Target, a response regulator from the Telluria group: METKSPWIAVVDDDAAICRALVRLLRSAGLSARAFPGGAAFLQAISEQHPCCVILDVHMPELTGLDVQARLATLAPEMGVILISGHPKPQEQFRALHQLPLAYLQKPVNDQLLLDAIAQVYPQGLLS

Starting design, a 78-residue minibinder: MSEAEIRRNERRIREIREDLDELERRAAKDAEGAEEFLTRVADEIMAVHRKVNKHPELAAKVKALAERWEAIFMKYYA

Computed backbone of the complex, before any changes:
């Protein structure tokens, strides 16, 4: 029996942030998986797309902005939420060009994150 | 989106447009001194975008704000 459930990806090279965000999402009744970097995430989604991805901007090798740009071609329906500890104008320029669902500053406000997810999470699955 | 929410977000978009007017004036006078304001206006645009991204007409207005912010960035900070 196949059952497809929407799920949220968390992509951050900081394992503590991944654990905190996954806990928050699961406590809100959401299915969540963490990835330690952009390459691991991009490889994993070849089989099933999350409805939304939470991307840290500052990651080694592939930044969250690099991943966002690739998703525009690979999975344009996927919601993108960027998180950043220290937004810089050059990063804001790239983010604004593609206008993610949200661009949140760390530490991430729980309600702002959940509100952004609610805009793309299938109706009826957030209660 | 309720009509009350639409009106609140339209007011917010108008306020951000005014911030862009002021940002352009400050950047023209002292680009380095205006950089913190540049960052804050980008944050304001992104904040309203996350509230309206599913509303095509309001999202288009926010995209116009973003394009204007990008033009200011390119003119004074690139």
């Amino acid at each position: 029996m196949e059952t497809k459930s929407p799920w949220i990806a968390v992509v951050d090279d900081d394992a503590a942030i991944c654990r905190a965000l996954v806990r928050l999402l699961r406590s809100a009744g959401l299915s969540a998986r963490a990835f330690p970097g952009g390459a691991a995430f991009l490889q994993a989604i070849s089989e099933q797309h999350p409805c939304c991805v939470i991307l840290d901007v500052h990651m080694p090798e592939l930044t969250g902005l690099d991943v966002q740009a690739r998703l525009a071609t690979l999975a344009p329906e996927m919601g993108v939420i960027l998180i950043s500890g220290h937004p810089k104008p050059q990063e804001q320029f790239r983010a604004l060009h593609q206008l993610p669902l949200a661009y949140l500053q760390k530490p991430v406000n729980d309600q702002l994150l959940l509100d952004a997810i609610a805009q793309v999470y299938p109706q009826g699955l957030l209660s | 989106m309720s009509e009350a929410e639409i009106r609140r977000n339209e007011r917010r978009i108008r306020e951000i447009r005014e911030d862009l007017d002021e940002l352009e004036r400050r950047a023209a006078k002292d680009a380095e001194g205006a950089e913190e304001f540049l960052t804050r206006v980008a944050d304001e645009i992104m904040a309203v975008h996350r509230k309206v991204n599913k509303h095509p007409e309001l999202a288009a207005k926010v995209k116009a704000l973003a394009e204007r912010w990008e033009a200011i960035f390119m003119k004074y900070y690139a």

The binder's second and third helices lay against a target helix bearing Pro89, Gln92, Phe93, Leu96 and His97. The site continued across the target's Leu99 and Pro100 loop to a strand containing Ala102 and Tyr103, with Gln119 at the edge. All structures and binding effects described here were predicted by computation, and none was measured. Each design was built on the best one so far, called the template.

## Design 1: His49 to Asn

The binder's His49, in the second helix, rested against target Leu99 and hydrogen-bonded to the backbone of Pro100. Changing it to Asn was predicted to render the binder far less potent.

No reliable binding arrangement emerged, and the starting design remained the template. Asn can form hydrogen bonds, but it may be too short to replace both the ring's reach and its packing.

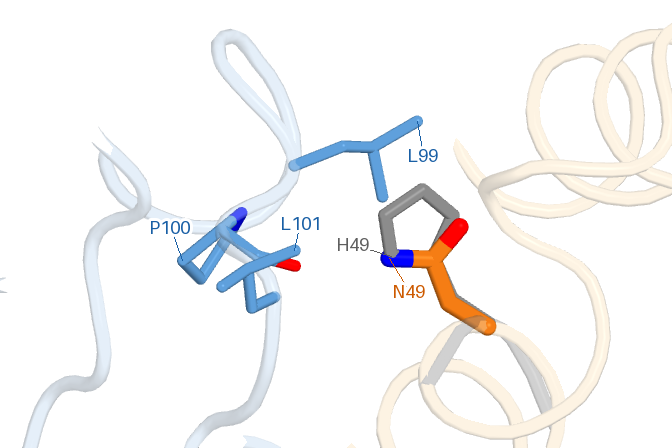
His49 to Asn, overlaid on the template's pose near target Leu99, Pro100 and Leu101, with the old side chain gray, the new one orange and target residues blue. Here and below, any dashes link polar atoms that lie close in one sampled model; the discussion ignores those that don't recur across predictions.

## Design 2: Glu70 to Lys

In the binder's third helix, Glu70 touched target Phe93 and hydrogen-bonded to the backbone of His97. In models of the complex, the Lys variant bound more favorably than the template.

Lys70 gave up that bond but lay against both Phe93 and Leu96. Its longer hydrocarbon stem probably suited this hydrophobic patch, and the charge reversal may also have helped. This became the template.

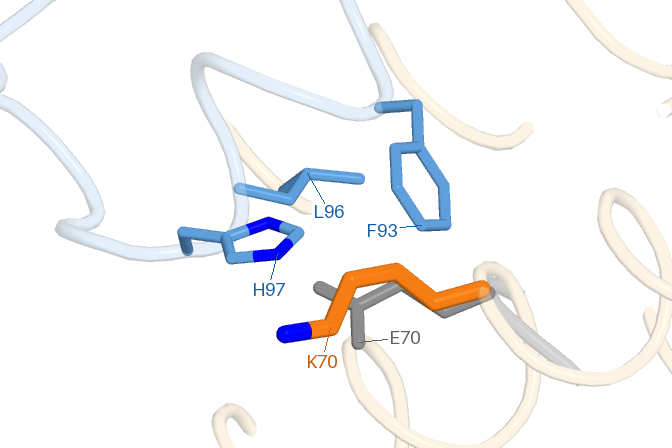
Glu70 to Lys beside target Phe93, Leu96 and His97.

## Design 3: Leu38 to Phe, Ala42 to Lys

Binder Leu38 and Ala42, a turn apart on the second helix, touched target Pro89 and Gln92 respectively. There was reason to expect that the pair of substitutions made binding much weaker.

Phe38 still met Pro89, while Lys42 reached Leu96 and hydrogen-bonded to Gln92. However, binder Asp43 lost its own bond to Gln92, suggesting that the added bulk disturbed a close fit. Neither substitution was kept.

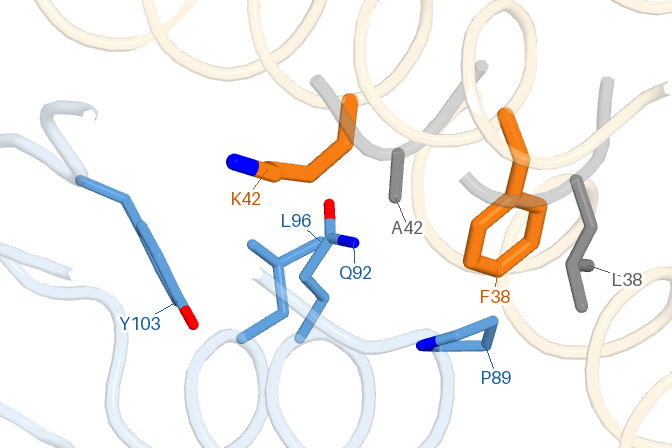
Leu38 to Phe and Ala42 to Lys, with target Pro89, Gln92, Leu96 and Tyr103.

## Design 4: Ala42 to Leu

This time the binder's Ala42, whose methyl group met target Gln92, changed alone. The prediction flagged the Leu variant as probably far looser than the template.

The binder could not be placed with confidence, and Ala stayed. With a hydrophobic replacement also faring badly, lack of room seemed the likely problem.

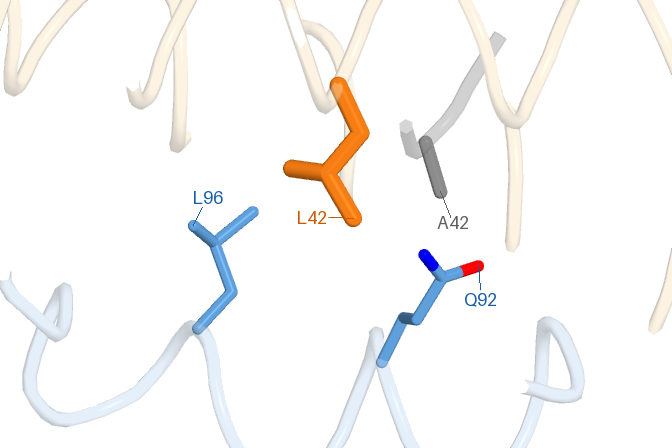
Ala42 to Leu next to target Gln92 and Leu96.

## Design 5: Thr39 to Leu, Lys70 to Leu

Binder Thr39 touched target Gln92 and hydrogen-bonded to it through its own backbone, while Lys70 covered Phe93 and Leu96. Under these substitutions, predicted affinity moved downward.

Leu39 touched Pro89 and Gln92 without the hydrogen bond, Leu70 added His97, and binder Leu38 and Trp69 lost contact with Pro89. Either the lost bond or the lost charge could have mattered. The template stood.

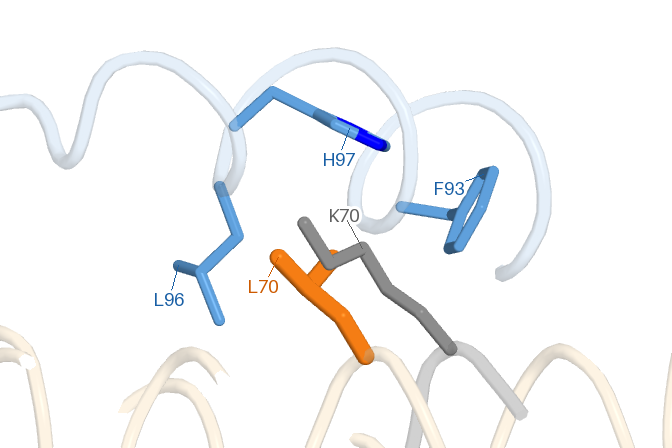
Lys70 to Leu against target Phe93, Leu96 and His97.

## Design 6: Met74 to Ala

Near the end of the binder's third helix, Met74 leaned on target Phe93. Trimming it to Ala rendered the binder less potent in the prediction.

Ala74 made no consistent contact with the target, so Met's length was probably needed to help cover the aromatic ring. Met was retained.

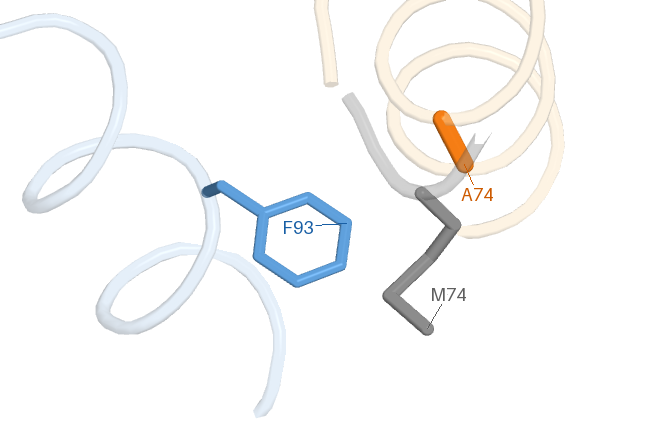
Met74 to Ala near target Phe93.

## Design 7: Thr39 to His, Lys63 to Tyr

Binder Thr39 sat against target Gln92, and Lys63, in the third helix, only grazed Leu99. When modelled with the target, the double variant bound far less favorably than the template.

It yielded no dependable complex and was dropped. Either new ring might have crowded the interface, but there were no trustworthy contacts to show which.

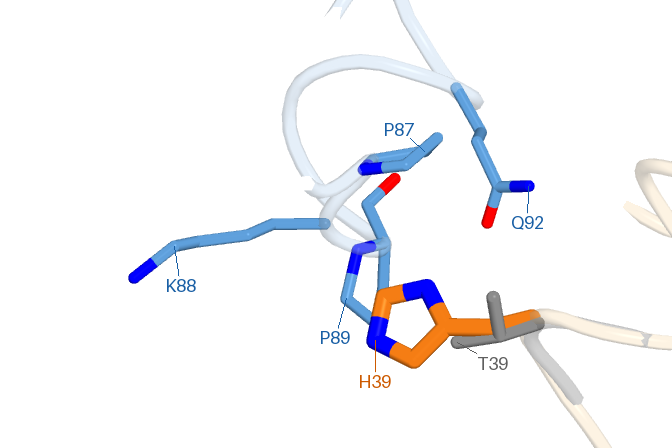
Thr39 to His, overlaid on the template's pose near target Pro87, Lys88, Pro89 and Gln92.

## Design 8: Arg50 to Leu, Lys70 to Arg

Late in the binder's second helix, Arg50 touched target Ala102 and made a backbone hydrogen bond to Gln119. Binder Lys70 lay over Phe93 and Leu96. These substitutions were expected to make binding stronger.

Leu50 preserved the old contacts and added target Ala116. Arg70 added His97 and a hydrogen bond to the Phe93 backbone. Leu plausibly suited the two nonpolar alanines, while Arg combined a long stem with a hydrogen-bonding tip. Their contributions could not be separated, and both entered the template.

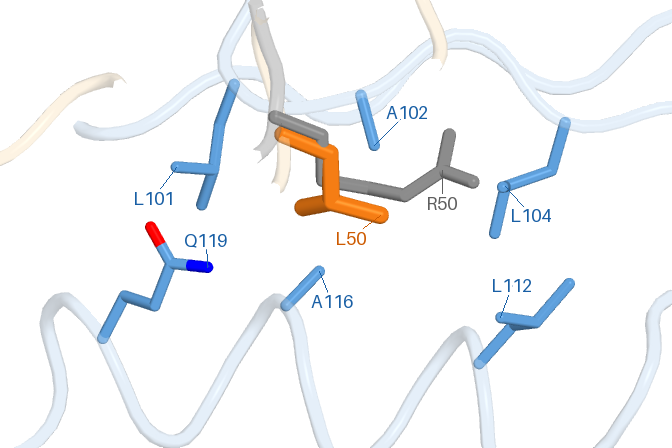
Arg50 to Leu among target residues including Ala102, Ala116 and Gln119.

## Design 9: Ala42 to Lys

Binder Ala42, still tucked against target Gln92, now became Lys with Leu38 left intact. The substitution was flagged as probably binding far more loosely than the template.

No convincing placement was found, and Ala stayed. Lys was thus unfavorable even without Phe38, supporting the idea of a cramped position.

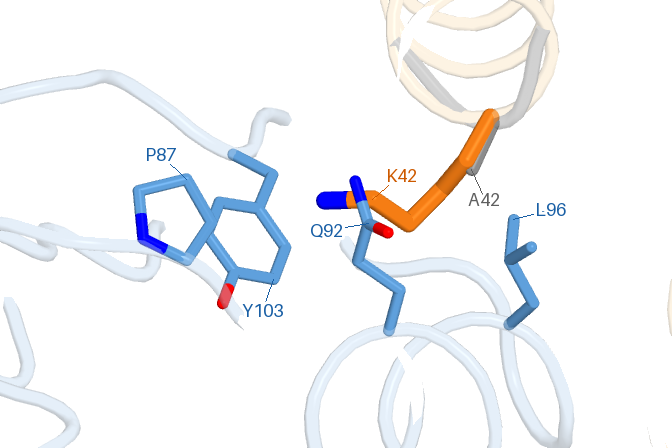
Ala42 to Lys, overlaid on the template's pose near target Pro87, Gln92, Leu96 and Tyr103.

## Design 10: Met46 to Val, Arg70 to Ser

Met46, on the binder's second helix, touched target Leu96 and Tyr103, while Arg70 spanned Phe93, Leu96 and His97. With both shortened, computed affinity fell.

Val46 touched only Ala102, and Ser70 only Phe93, without a hydrogen bond. Both had withdrawn from Leu96, a plausible cause of the decline. Neither was carried forward.

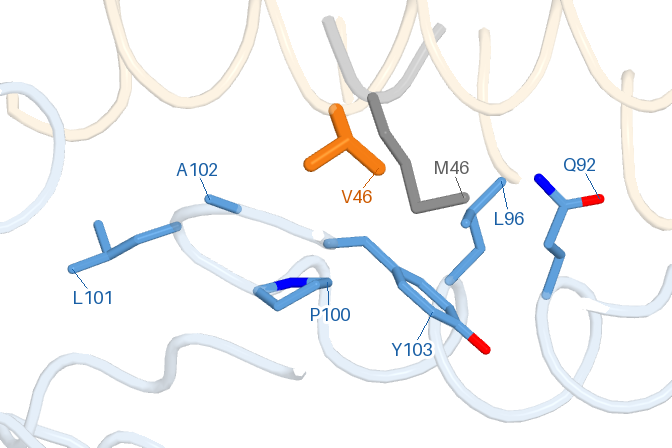
Met46 to Val, with target residues including Leu96, Ala102 and Tyr103.

## Design 11: Met46 to Phe, Asn53 to Gln

Binder Met46 bridged target Leu96 and Tyr103, and Asn53, in the loop after the second helix, hydrogen-bonded to Gln119. Together the substitutions were predicted to render the binder more potent.

Phe46 retained Met's partners and added Gln92, Ala95, Leu99 and Pro100. Gln53 touched Leu101 and Gln119 and hydrogen-bonded to the Leu101 backbone. The ring probably filled the space between the target's helix, loop and strand more fully, though Gln's extra reach may also have counted. This became the template.

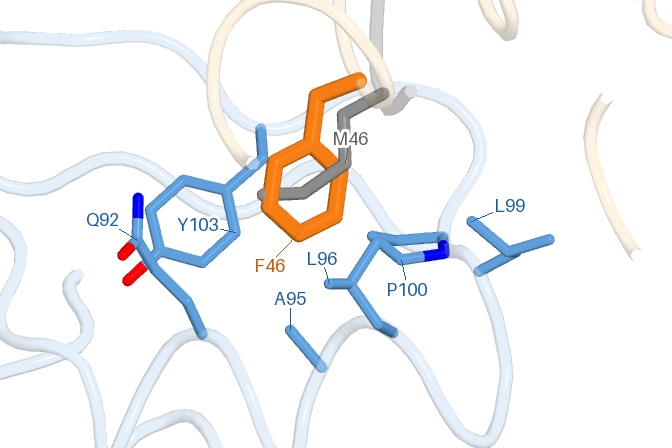
Met46 to Phe amid target Gln92, Ala95, Leu96, Leu99, Pro100 and Tyr103.

## Design 12: Ile45 to Phe, Gln53 to Met

Ile45, on the binder's second helix, touched target Leu96, while Gln53 met Leu101 and Gln119. In the modelled complex, this variant bound far less favorably than the template.

Both new residues kept those neighbors, but Met53 lacked the hydrogen bond to Leu101, and binder His49 lost its bond to Pro100. Those losses, or crowding by Phe45, may explain the drop. The template was unchanged.

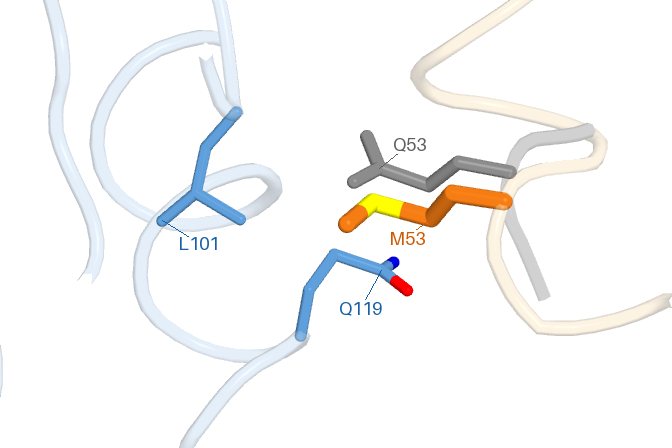
Gln53 to Met beside target Leu101 and Gln119.

## Design 13: Gln53 to Phe, Phe73 to Tyr

Binder Gln53 hydrogen-bonded to target Leu101, and Phe73, on the third helix, covered Pro89, Gln90 and Phe93. There was reason to expect binding to be neither appreciably stronger nor weaker after these substitutions.

Both rings kept the old packing partners, although the bond to Leu101 disappeared. That bond was apparently dispensable here, or its loss was offset. The template stayed.

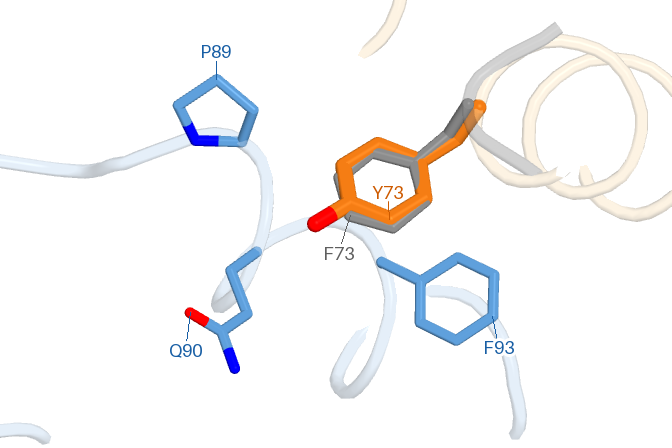
Phe73 to Tyr against target Pro89, Gln90 and Phe93.

## Design 14: Phe46 to Arg, Phe73 to Val

Binder Phe46 nestled among target Leu96, Leu99 and Tyr103, while Phe73 lay over Pro89, Gln90 and Phe93. The prediction flagged this pair as probably much looser than the template.

No credible complex formed, and both Phe residues were retained. Putting a charge in largely nonpolar surroundings and shrinking the side chain over Phe93 could each have been costly.

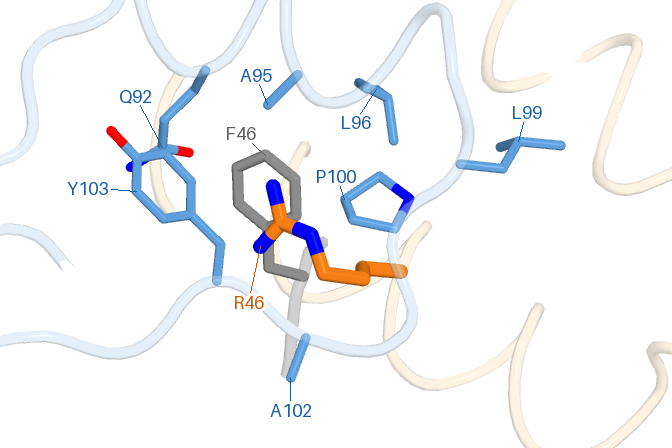
Phe46 to Arg among target residues including Leu96, Leu99 and Tyr103.

## Design 15: Gln53 to Tyr, Arg70 to His

Binder Gln53 and Arg70 hydrogen-bonded to the target backbone at Leu101 and Phe93 respectively. Under these substitutions, predicted affinity moved sharply downward.

Tyr53 bonded to the Gln119 backbone instead, and His70 reproduced Arg's contacts, so the contacts do little to explain the fall. His is mostly neutral, which makes lost charge one possibility. Neither substitution was kept.

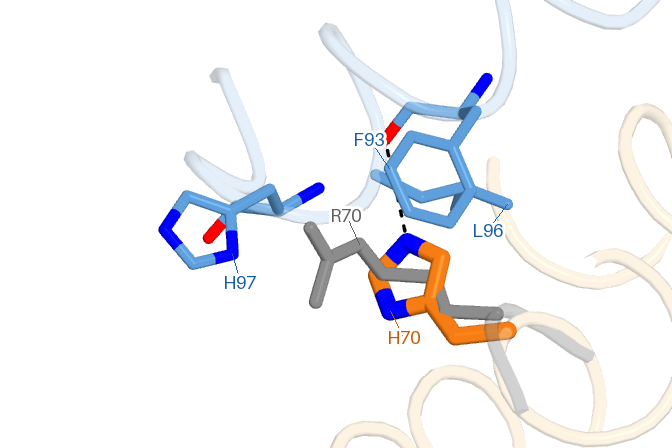
Arg70 to His beside target Phe93, Leu96 and His97.

## Design 16: Thr39 to His, Phe46 to Ala

The backbone of binder Thr39 hydrogen-bonded to target Gln92, and Phe46 reached from that residue across to Tyr103. The substitutions were computed to render the binder far less potent.

Its position on the target became uncertain, and the template stood. Ala46 probably left a cavity, but His39 had appeared in another unfavorable pair and may have contributed.

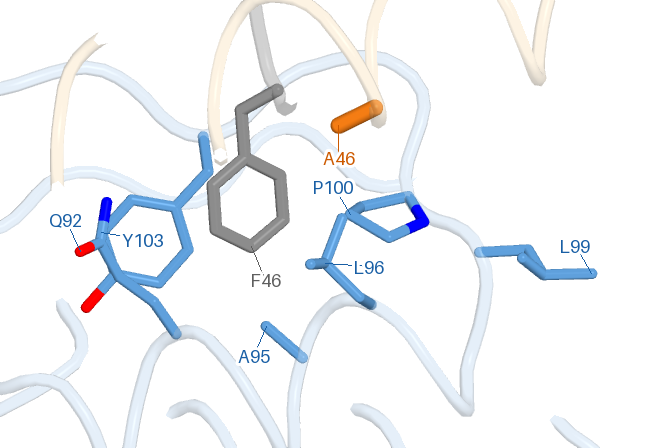
Phe46 to Ala, with target residues including Gln92, Leu96 and Tyr103.

## The resulting binder

Design 11 was the best overall: MSEAEIRRNERRIREIREDLDELERRAAKDAEGAEEFLTRVADEIFAVHLKVQKHPELAAKVKALAERWRAIFMKYYA

It carried Met46 to Phe, Arg50 to Leu, Asn53 to Gln and Glu70 to Arg. Its interface was modelled with confidence, and it was predicted to bind far better than the starting design.

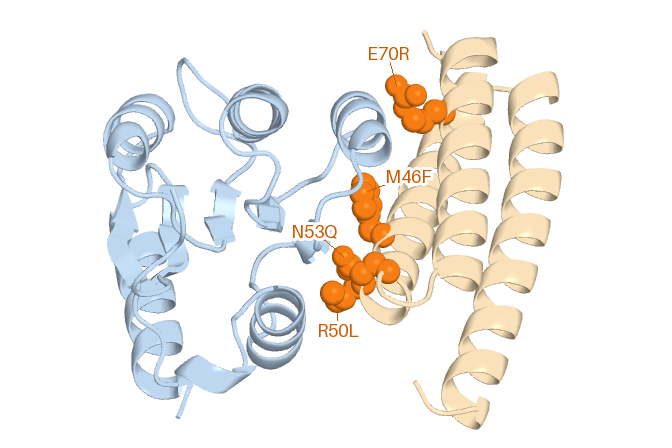
The final complex, with the target pale blue, the binder pale orange and side chains that differ from the start as orange spheres.

The predictions favored broad hydrophobic coverage of target Phe93 and Leu96, bordered by hydrogen bonds to the target backbone. On the binder, that meant Phe at position 46, support from Ile45, Trp69 and Phe73, and the reach of Met at 74. Position 70 did best with a long, positively charged side chain. Toward the target's loop and strand, the favored binder residues were His49, a nonpolar Leu50 and Gln53, although Phe53 was tolerated alongside Tyr73. All four final substitutions arrived in pairs, so their individual worth remains uncertain.

The clearest binder changes to avoid, each predicted to be unfavorable alone, were enlarging Ala42, replacing His49 with Asn and trimming Met74 to Ala. Paired substitutions also argued, less directly, against a small or charged residue at 46, an uncharged one at 70, and Leu or His in place of Thr39.